User: The target is the tail assembly chaperone from Johnsonvirus: MSEQAAKTNYFLVTGKVIFTVNILPVPENPQIEEIELNSLVNQNASVLSRKSISNAQLALQQHFAKRVGDDAPVSINDVVITNIVSLGLMTEEEFNDADDLAHLEKEPAKPNLSVVQNEPTEPTE

The starting binder is: GYAVNRILEDEDGIINILMRWYVPEDISDEDLEQVYDLHDREVRFWRDRGFEVDGTLEIRYVN

In silico complex, binder last:
């Protein structure tokens, strides 16, 4: 039988992508741009390793690529992580707060939500 | 000149960096060196972070 869905540790990563525009001739004082982003990553271990940090940098770059377009004429100079927040161990369904089955299924009950919890992209204030 | 720069992680976890530059036929050696340096820097950036990286740089000469 399908056992419970696997749980992994989720983290909210906040950081900056530092980039320049690819243009010739290269300016003597190239305009360095930065954009603040966050991204969500997960892993099996609850402890962050050096590889975990590299993966977080890649996740920020992937978010950047979606924001500016995959073919944007930019080069990344650096990806700087400013914060990583552990969100806890959970299944992907729990993380997404998804209620996609069945049909319709009433939501079982409101577990504890009057704030936008676990919504990766719905910052509400 | 301008470039299309695409960075993709494939199913094997390899970072693929494709850079294609459209450069004038009379591009200086110095500017051309900068193009190669930009590509090399991106490749090195991710390799230094432990990823396997496959880089491709293509130069197209245009008027």

All structures and binding effects here are predicted, not measured.

Where does the binder mutant Gln34Ala+Leu38Asn+Glu42Arg land relative to the starting design, our first reference?

Advisor: Below it, by prediction. In the reference's helix, Gln34 rests on target Val26, Leu38 grazes target Asn22 and Ser75, and Glu42 hydrogen-bonds to the target's Ile76 backbone. Arginine's side chain cannot accept that bond, a possible cause, but the mutant has no reliable pose to inspect.

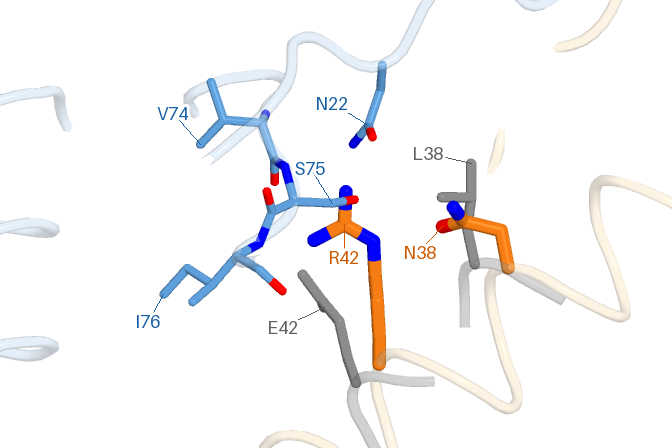
Glu42Arg+Leu38Asn on the reference pose by target Asn22, Val74, Ser75 and Ile76, with old side chains gray, new ones orange and target residues blue. Each close-up shows one of several predicted models, with close polar atoms joined by dashes; the description keeps to bonds found in a majority of the models.

User: Choose one label for Val4Phe+Asp31Glu: beneficial, detrimental or neutral.

Advisor: Beneficial in the predictions, so this becomes the reference. Binder position 4, on the first strand, still meets target Asp71. Helix position 31 keeps target Pro25 but loses Leu24, and binder Glu42 stops packing against target Ser75. These contacts leave the gain unexplained.

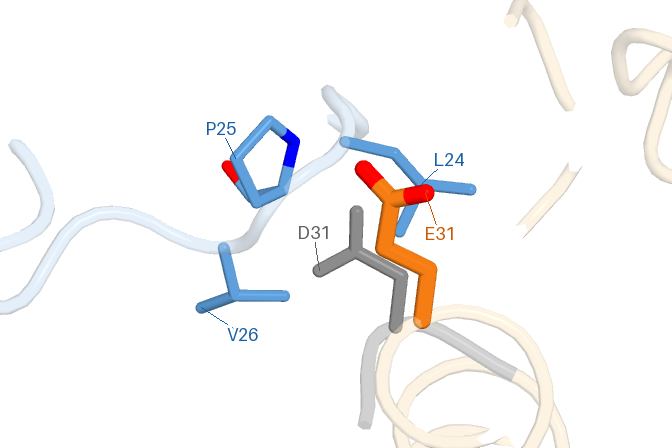
Asp31Glu beside target Leu24, Pro25 and Val26.

User: After Val35Met+Glu42Arg, does the binder attach better?

Advisor: No, it is predicted to attach far less well, with no dependable pose. Binder Val35 sits against target Leu24, where methionine may be too long, and arginine again reverses the charge beside target Ile76. Either could be responsible.

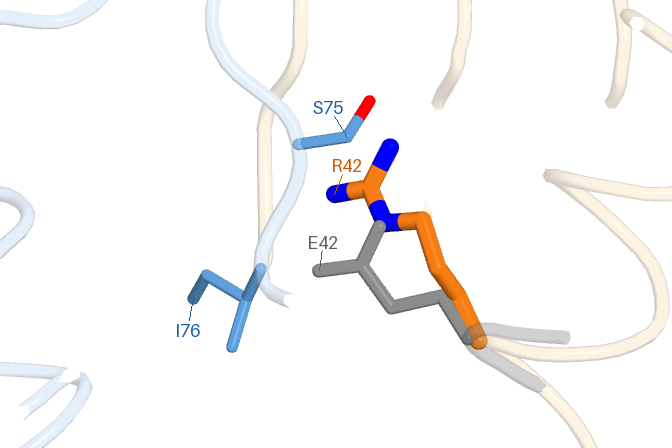
Glu42Arg on the reference pose, near target Ser75 and Ile76.

User: Does Ile7Ala+Glu42Thr bind less well than the reference?

Advisor: Yes, far less well as modelled, and its placement is uncertain. On the binder's first strand, Ile7 leans on target Gln61, which alanine may not reach. Threonine also removes the acid near target Ile76.

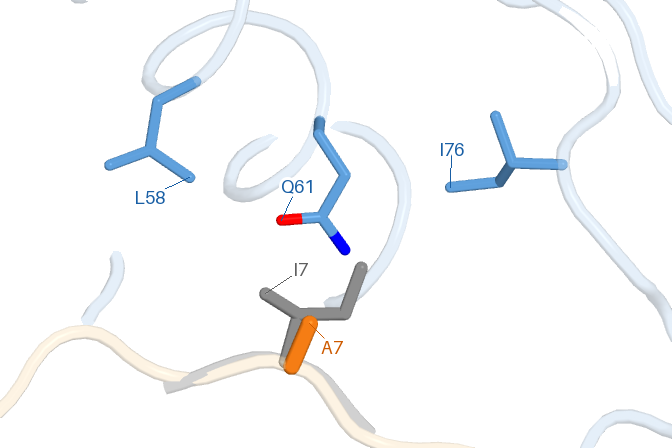
Ile7Ala on the reference pose, near target Leu58, Gln61 and Ile76.

User: Verdict on Gln34Ile+Phe51Tyr?

Advisor: Strongly detrimental by prediction, with no trustworthy pose. Isoleucine cannot make binder Gln34's hydrogen bond to the target's Val26 backbone. Binder loop residue Phe51 lies against target Ser54 and Leu58, where an added hydroxyl might be costly to bury.

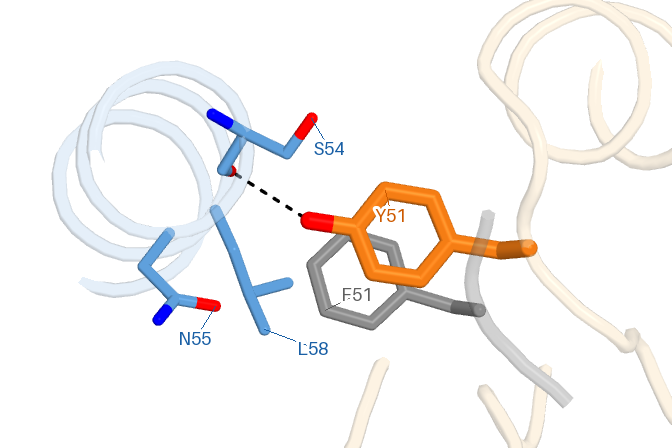
Phe51Tyr beside target Ser54, Asn55 and Leu58.

User: Where does Phe4Leu+Glu31Val+Phe51Met land relative to the reference?

Advisor: Below it, as computed. Binder Leu4 keeps target Asp71, Val31 adds target Leu24 to Pro25, and Met51 adds target Asn55 to Ser54 and Leu58. The contacts do not explain the drop, though losing the rigid aromatic rings may matter.

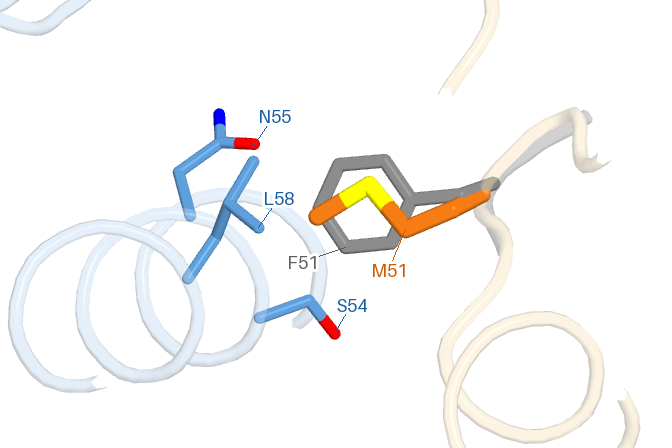
Phe51Met beside target Ser54, Asn55 and Leu58.

User: Is Asn5Gly+Trp46His+Phe51Glu beneficial, detrimental or neutral?

Advisor: Highly detrimental in the model, which finds no convincing pose. Binder Trp46 covers target Gln57, Leu58, Gln61 and Val79, and binder Phe51 shares Leu58. A smaller polar ring and a charge probably suit this partly hydrophobic patch poorly. Binder Asn5 only brushes the target here, but glycine could loosen its strand.

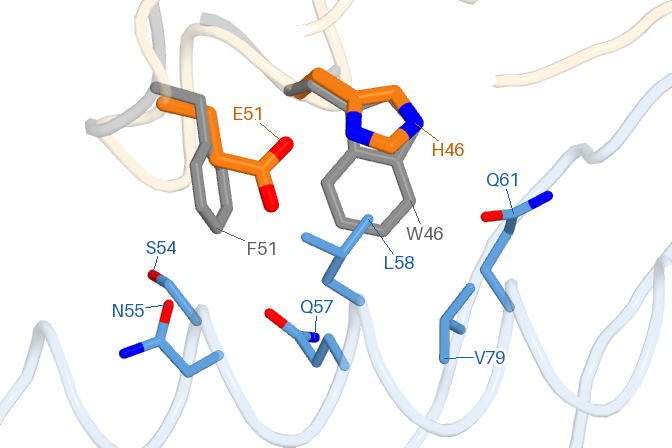
Trp46His+Phe51Glu on the reference pose, near target Ser54, Gln57, Leu58, Gln61 and Val79.

User: Does the binder attach better after Ala3Lys+Arg6Glu?

Advisor: No, predicted attachment is weaker. On the binder's first strand, position 3 trades target Asn22 for Ser75, position 6 loses its salt bridge to target Asp70, and Phe4 leaves target Asp71. Those aspartates may repel the new glutamate.

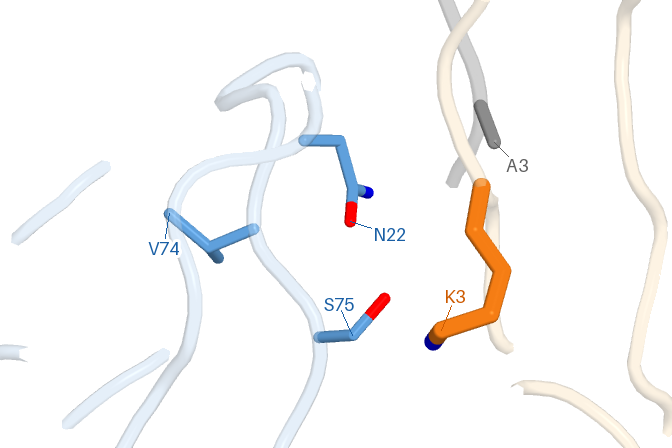
Ala3Lys on the mutant's pose, near target Asn22, Val74 and Ser75.

User: Does Ala3Gln+Ile7Tyr+Glu42Val bind less well than the reference?

Advisor: Yes, it is expected to bind far less well, and its pose is unresolved. Binder Ala3 meets target Asn22 and Ile7 meets target Gln61, so larger residues may crowd both sites. Valine also removes the carboxylate at binder position 42.

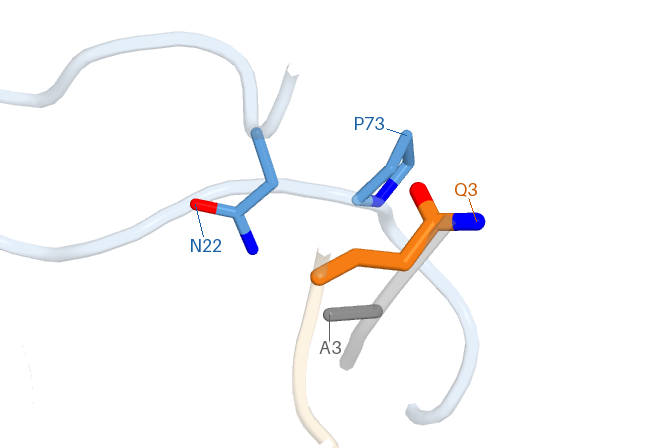
Ala3Gln on the reference pose, near target Asn22 and Pro73.

User: Verdict on Ala3Gly+Leu38Ile?

Advisor: Beneficial as predicted, and it becomes the reference. Where binder Ala3 simply touches target Asn22, Gly3 hydrogen-bonds to it, including backbone to backbone. Binder Asn5 gains a backbone bond with target Ala72, while Phe4 picks up target Pro73 and Trp21 target Ile23. Removing the methyl may let the strand settle closer. Binder position 38 stays marginal, though its share is not isolated.

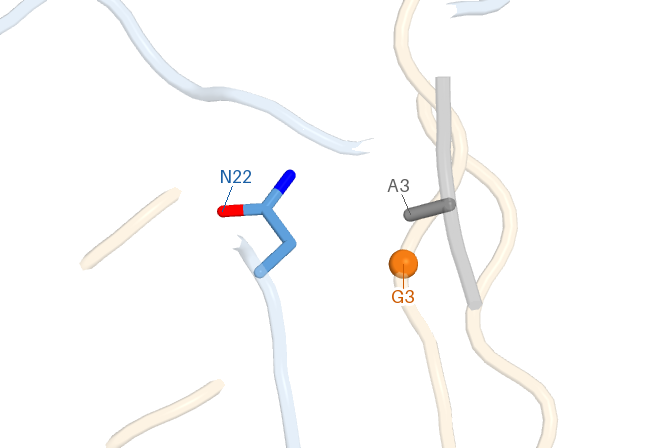
Ala3Gly beside target Asn22.

User: Where does Val35Ala+His39Phe+Gly50Glu land relative to the reference?

Advisor: Above it in the predictions, so all three edits carry forward. Binder Gly50 only skims target Lys51, whereas Glu50 bonds to it through the loop backbone and forms a salt bridge with target Arg50, a plausible source of the gain. Binder Ala35 largely releases target Leu24, and position 39 has no stable contact either way. Elsewhere, binder Gln34 gains contacts with target Leu24 and the Val26 backbone, while Val23 loses target Leu24 and Trp46 loses target Val79.

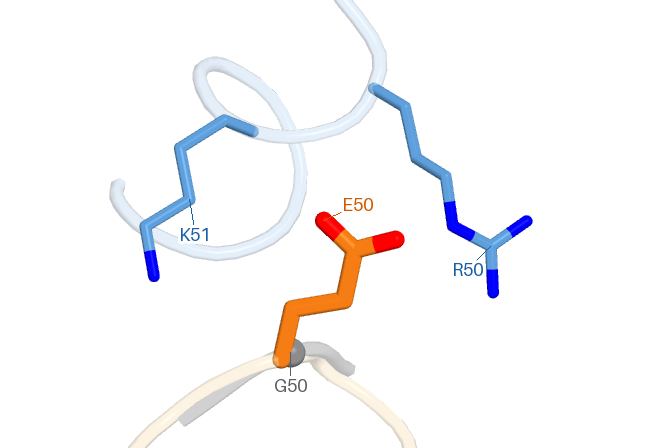
Gly50Glu beside target Arg50 and Lys51.

User: Which label fits Phe4Val+Asn5Leu+Phe45Leu: beneficial, detrimental or neutral?

Advisor: Detrimental, by a large computed margin. Binder Val4 keeps target Asp71 but loses Ala72 and Pro73, and Leu5 loses the hydrogen bonds to target Ala72 and Val74. Binder Phe45 covers target Asp78 and Val79, whereas leucine hardly reaches the surface. Binder Arg49 and Glu50 also shed contacts, suggesting widespread loosening.

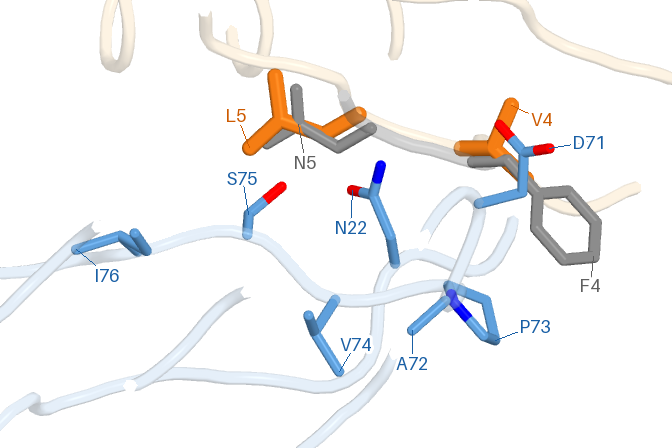
Asn5Leu+Phe4Val beside target Asp71, Ala72, Pro73 and Val74.

User: After Asn5Leu+Glu9Gln, is attachment better than before?

Advisor: No, it is modelled as far weaker, without a settled pose. Leucine cannot reproduce binder Asn5's side-chain bond to the target's Val74 backbone. That seems likelier to hurt than the mild change at binder Glu9, which lies against target Leu58.

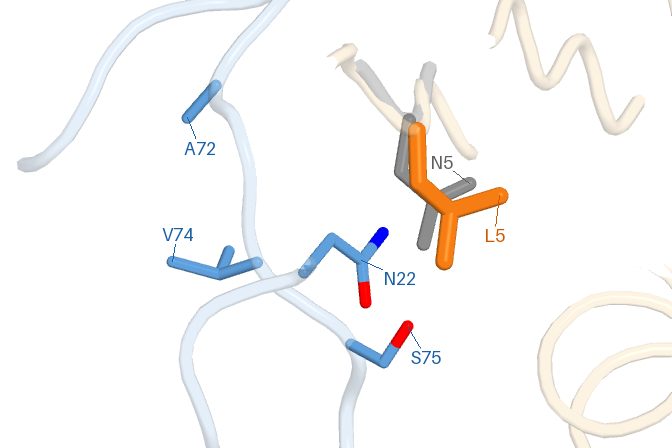
Asn5Leu on the reference pose, near target Asn22, Ala72, Val74 and Ser75.

User: Does Phe4Tyr+Arg20Glu bind less well than the reference?

Advisor: No, about as well by prediction, so the reference stays. Binder Tyr4 keeps target Asp71 and Pro73, though not Ala72, suggesting either ring serves. On the binder's second strand, position 20 loses only a faint touch on target Asp71. Binder Tyr2 gains target Pro73 and Phe45 gains target Ile76, without net benefit.

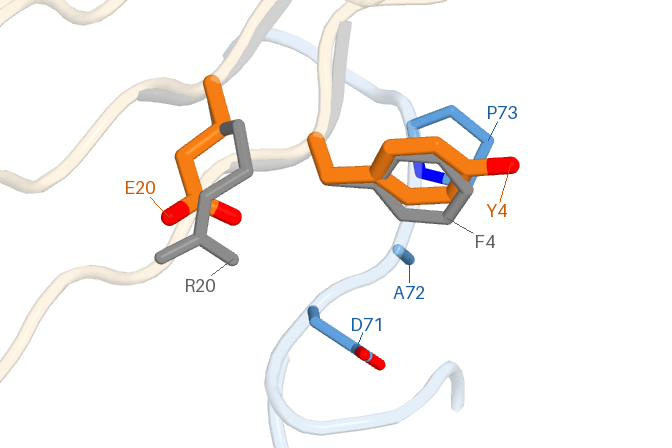
Phe4Tyr+Arg20Glu beside target Asp71, Ala72 and Pro73.

User: Verdict on Ile27Leu+Glu42Lys?

Advisor: Severely detrimental as computed, with no credible pose. Binder loop residue Ile27 merely grazes target Leu24, while Glu42 nestles against target Ser75 and Ile76 and bonds to the latter's backbone. Lysine cannot accept that bond, making it the likelier cause.

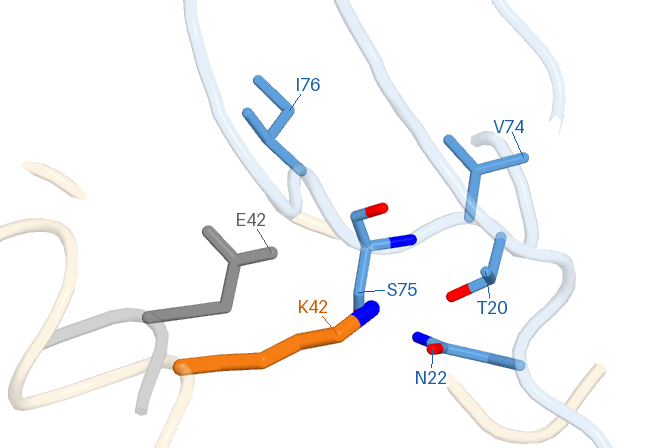
Glu42Lys on the reference pose, near target Thr20, Asn22, Ser75 and Ile76.

User: Where does Asn5His+Ile7His+Glu42His land relative to the reference?

Advisor: Far below it in the model, and in a different pose. Binder positions 5 and 7 lose their hold on target Ala72, Val74 and Gln61. Binder His42 leaves target Ser75 and Ile76 for Val21 and Glu33, hydrogen-bonding to the latter. The new contacts apparently cannot replace the old.

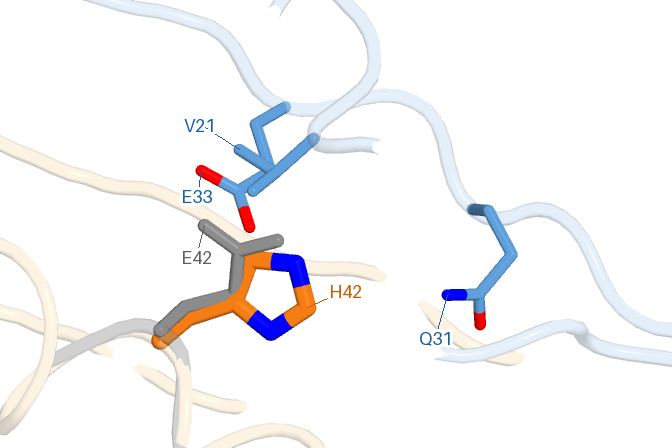
Glu42His on the mutant's pose, near target Val21, Gln31 and Glu33.

User: Choose a label for Glu9Gln+Glu42Asp: beneficial, detrimental or neutral.

Advisor: Neutral by prediction, so neither edit is kept. Binder Gln9 still meets target Leu58, which supports blaming Asn5Leu earlier. Binder Asp42 gives up target Ile76 but hydrogen-bonds to Ser75, suggesting that a shorter acid can serve.

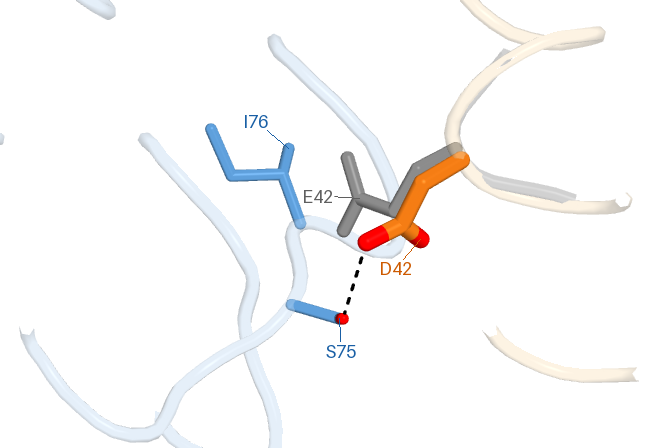
Glu42Asp beside target Ser75 and Ile76.

User: Which design is best overall?

Advisor: The one carrying Ala3Gly+Val4Phe+Asp31Glu+Val35Ala+Leu38Ile+His39Phe+Gly50Glu. It is predicted to bind far better than the start, with a confidently modelled interface: GYGFNRILEDEDGIINILMRWYVPEDISDEELEQAYDIFDREVRFWRDREFEVDGTLEIRYVN

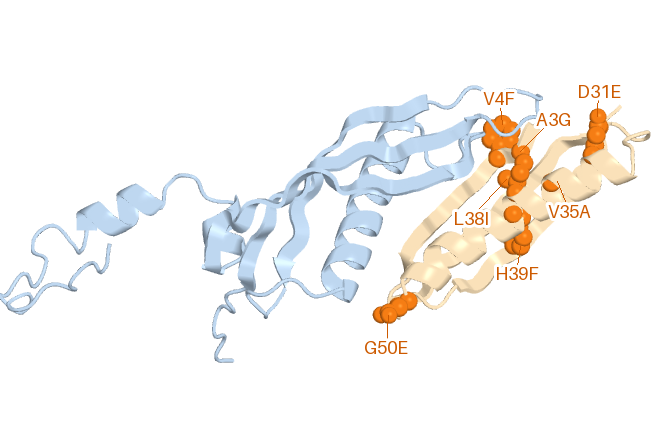
The final complex, with the target pale blue, the binder pale orange and side chains that differ from the start as orange spheres.

User: What does this target want from a binder?

Advisor: The predictions favor a binder strand that hydrogen-bonds to the target's backbone at Asn22, Ala72 and Val74. That suggests glycine at binder position 3, an aromatic ring at 4 and asparagine at 5, with Ile7 against target Gln61.

In the binder's helix and following loop, they favor Gln34 by target Val26, an acid at 42 facing target Ser75 and Ile76, and Glu50 opposite target Arg50 and Lys51. Aromatic binder residues supply packing: Phe45 on target Asp78 and Val79, and Trp46 and Phe51 around target Leu58.

They disfavor mutants with a non-acidic residue at binder position 42, bulk at 3, an acid at 6, or replacements for Asn5, Ile7, Phe45, Trp46 or Phe51. Because every mutant combines edits, these single-position preferences remain inferences.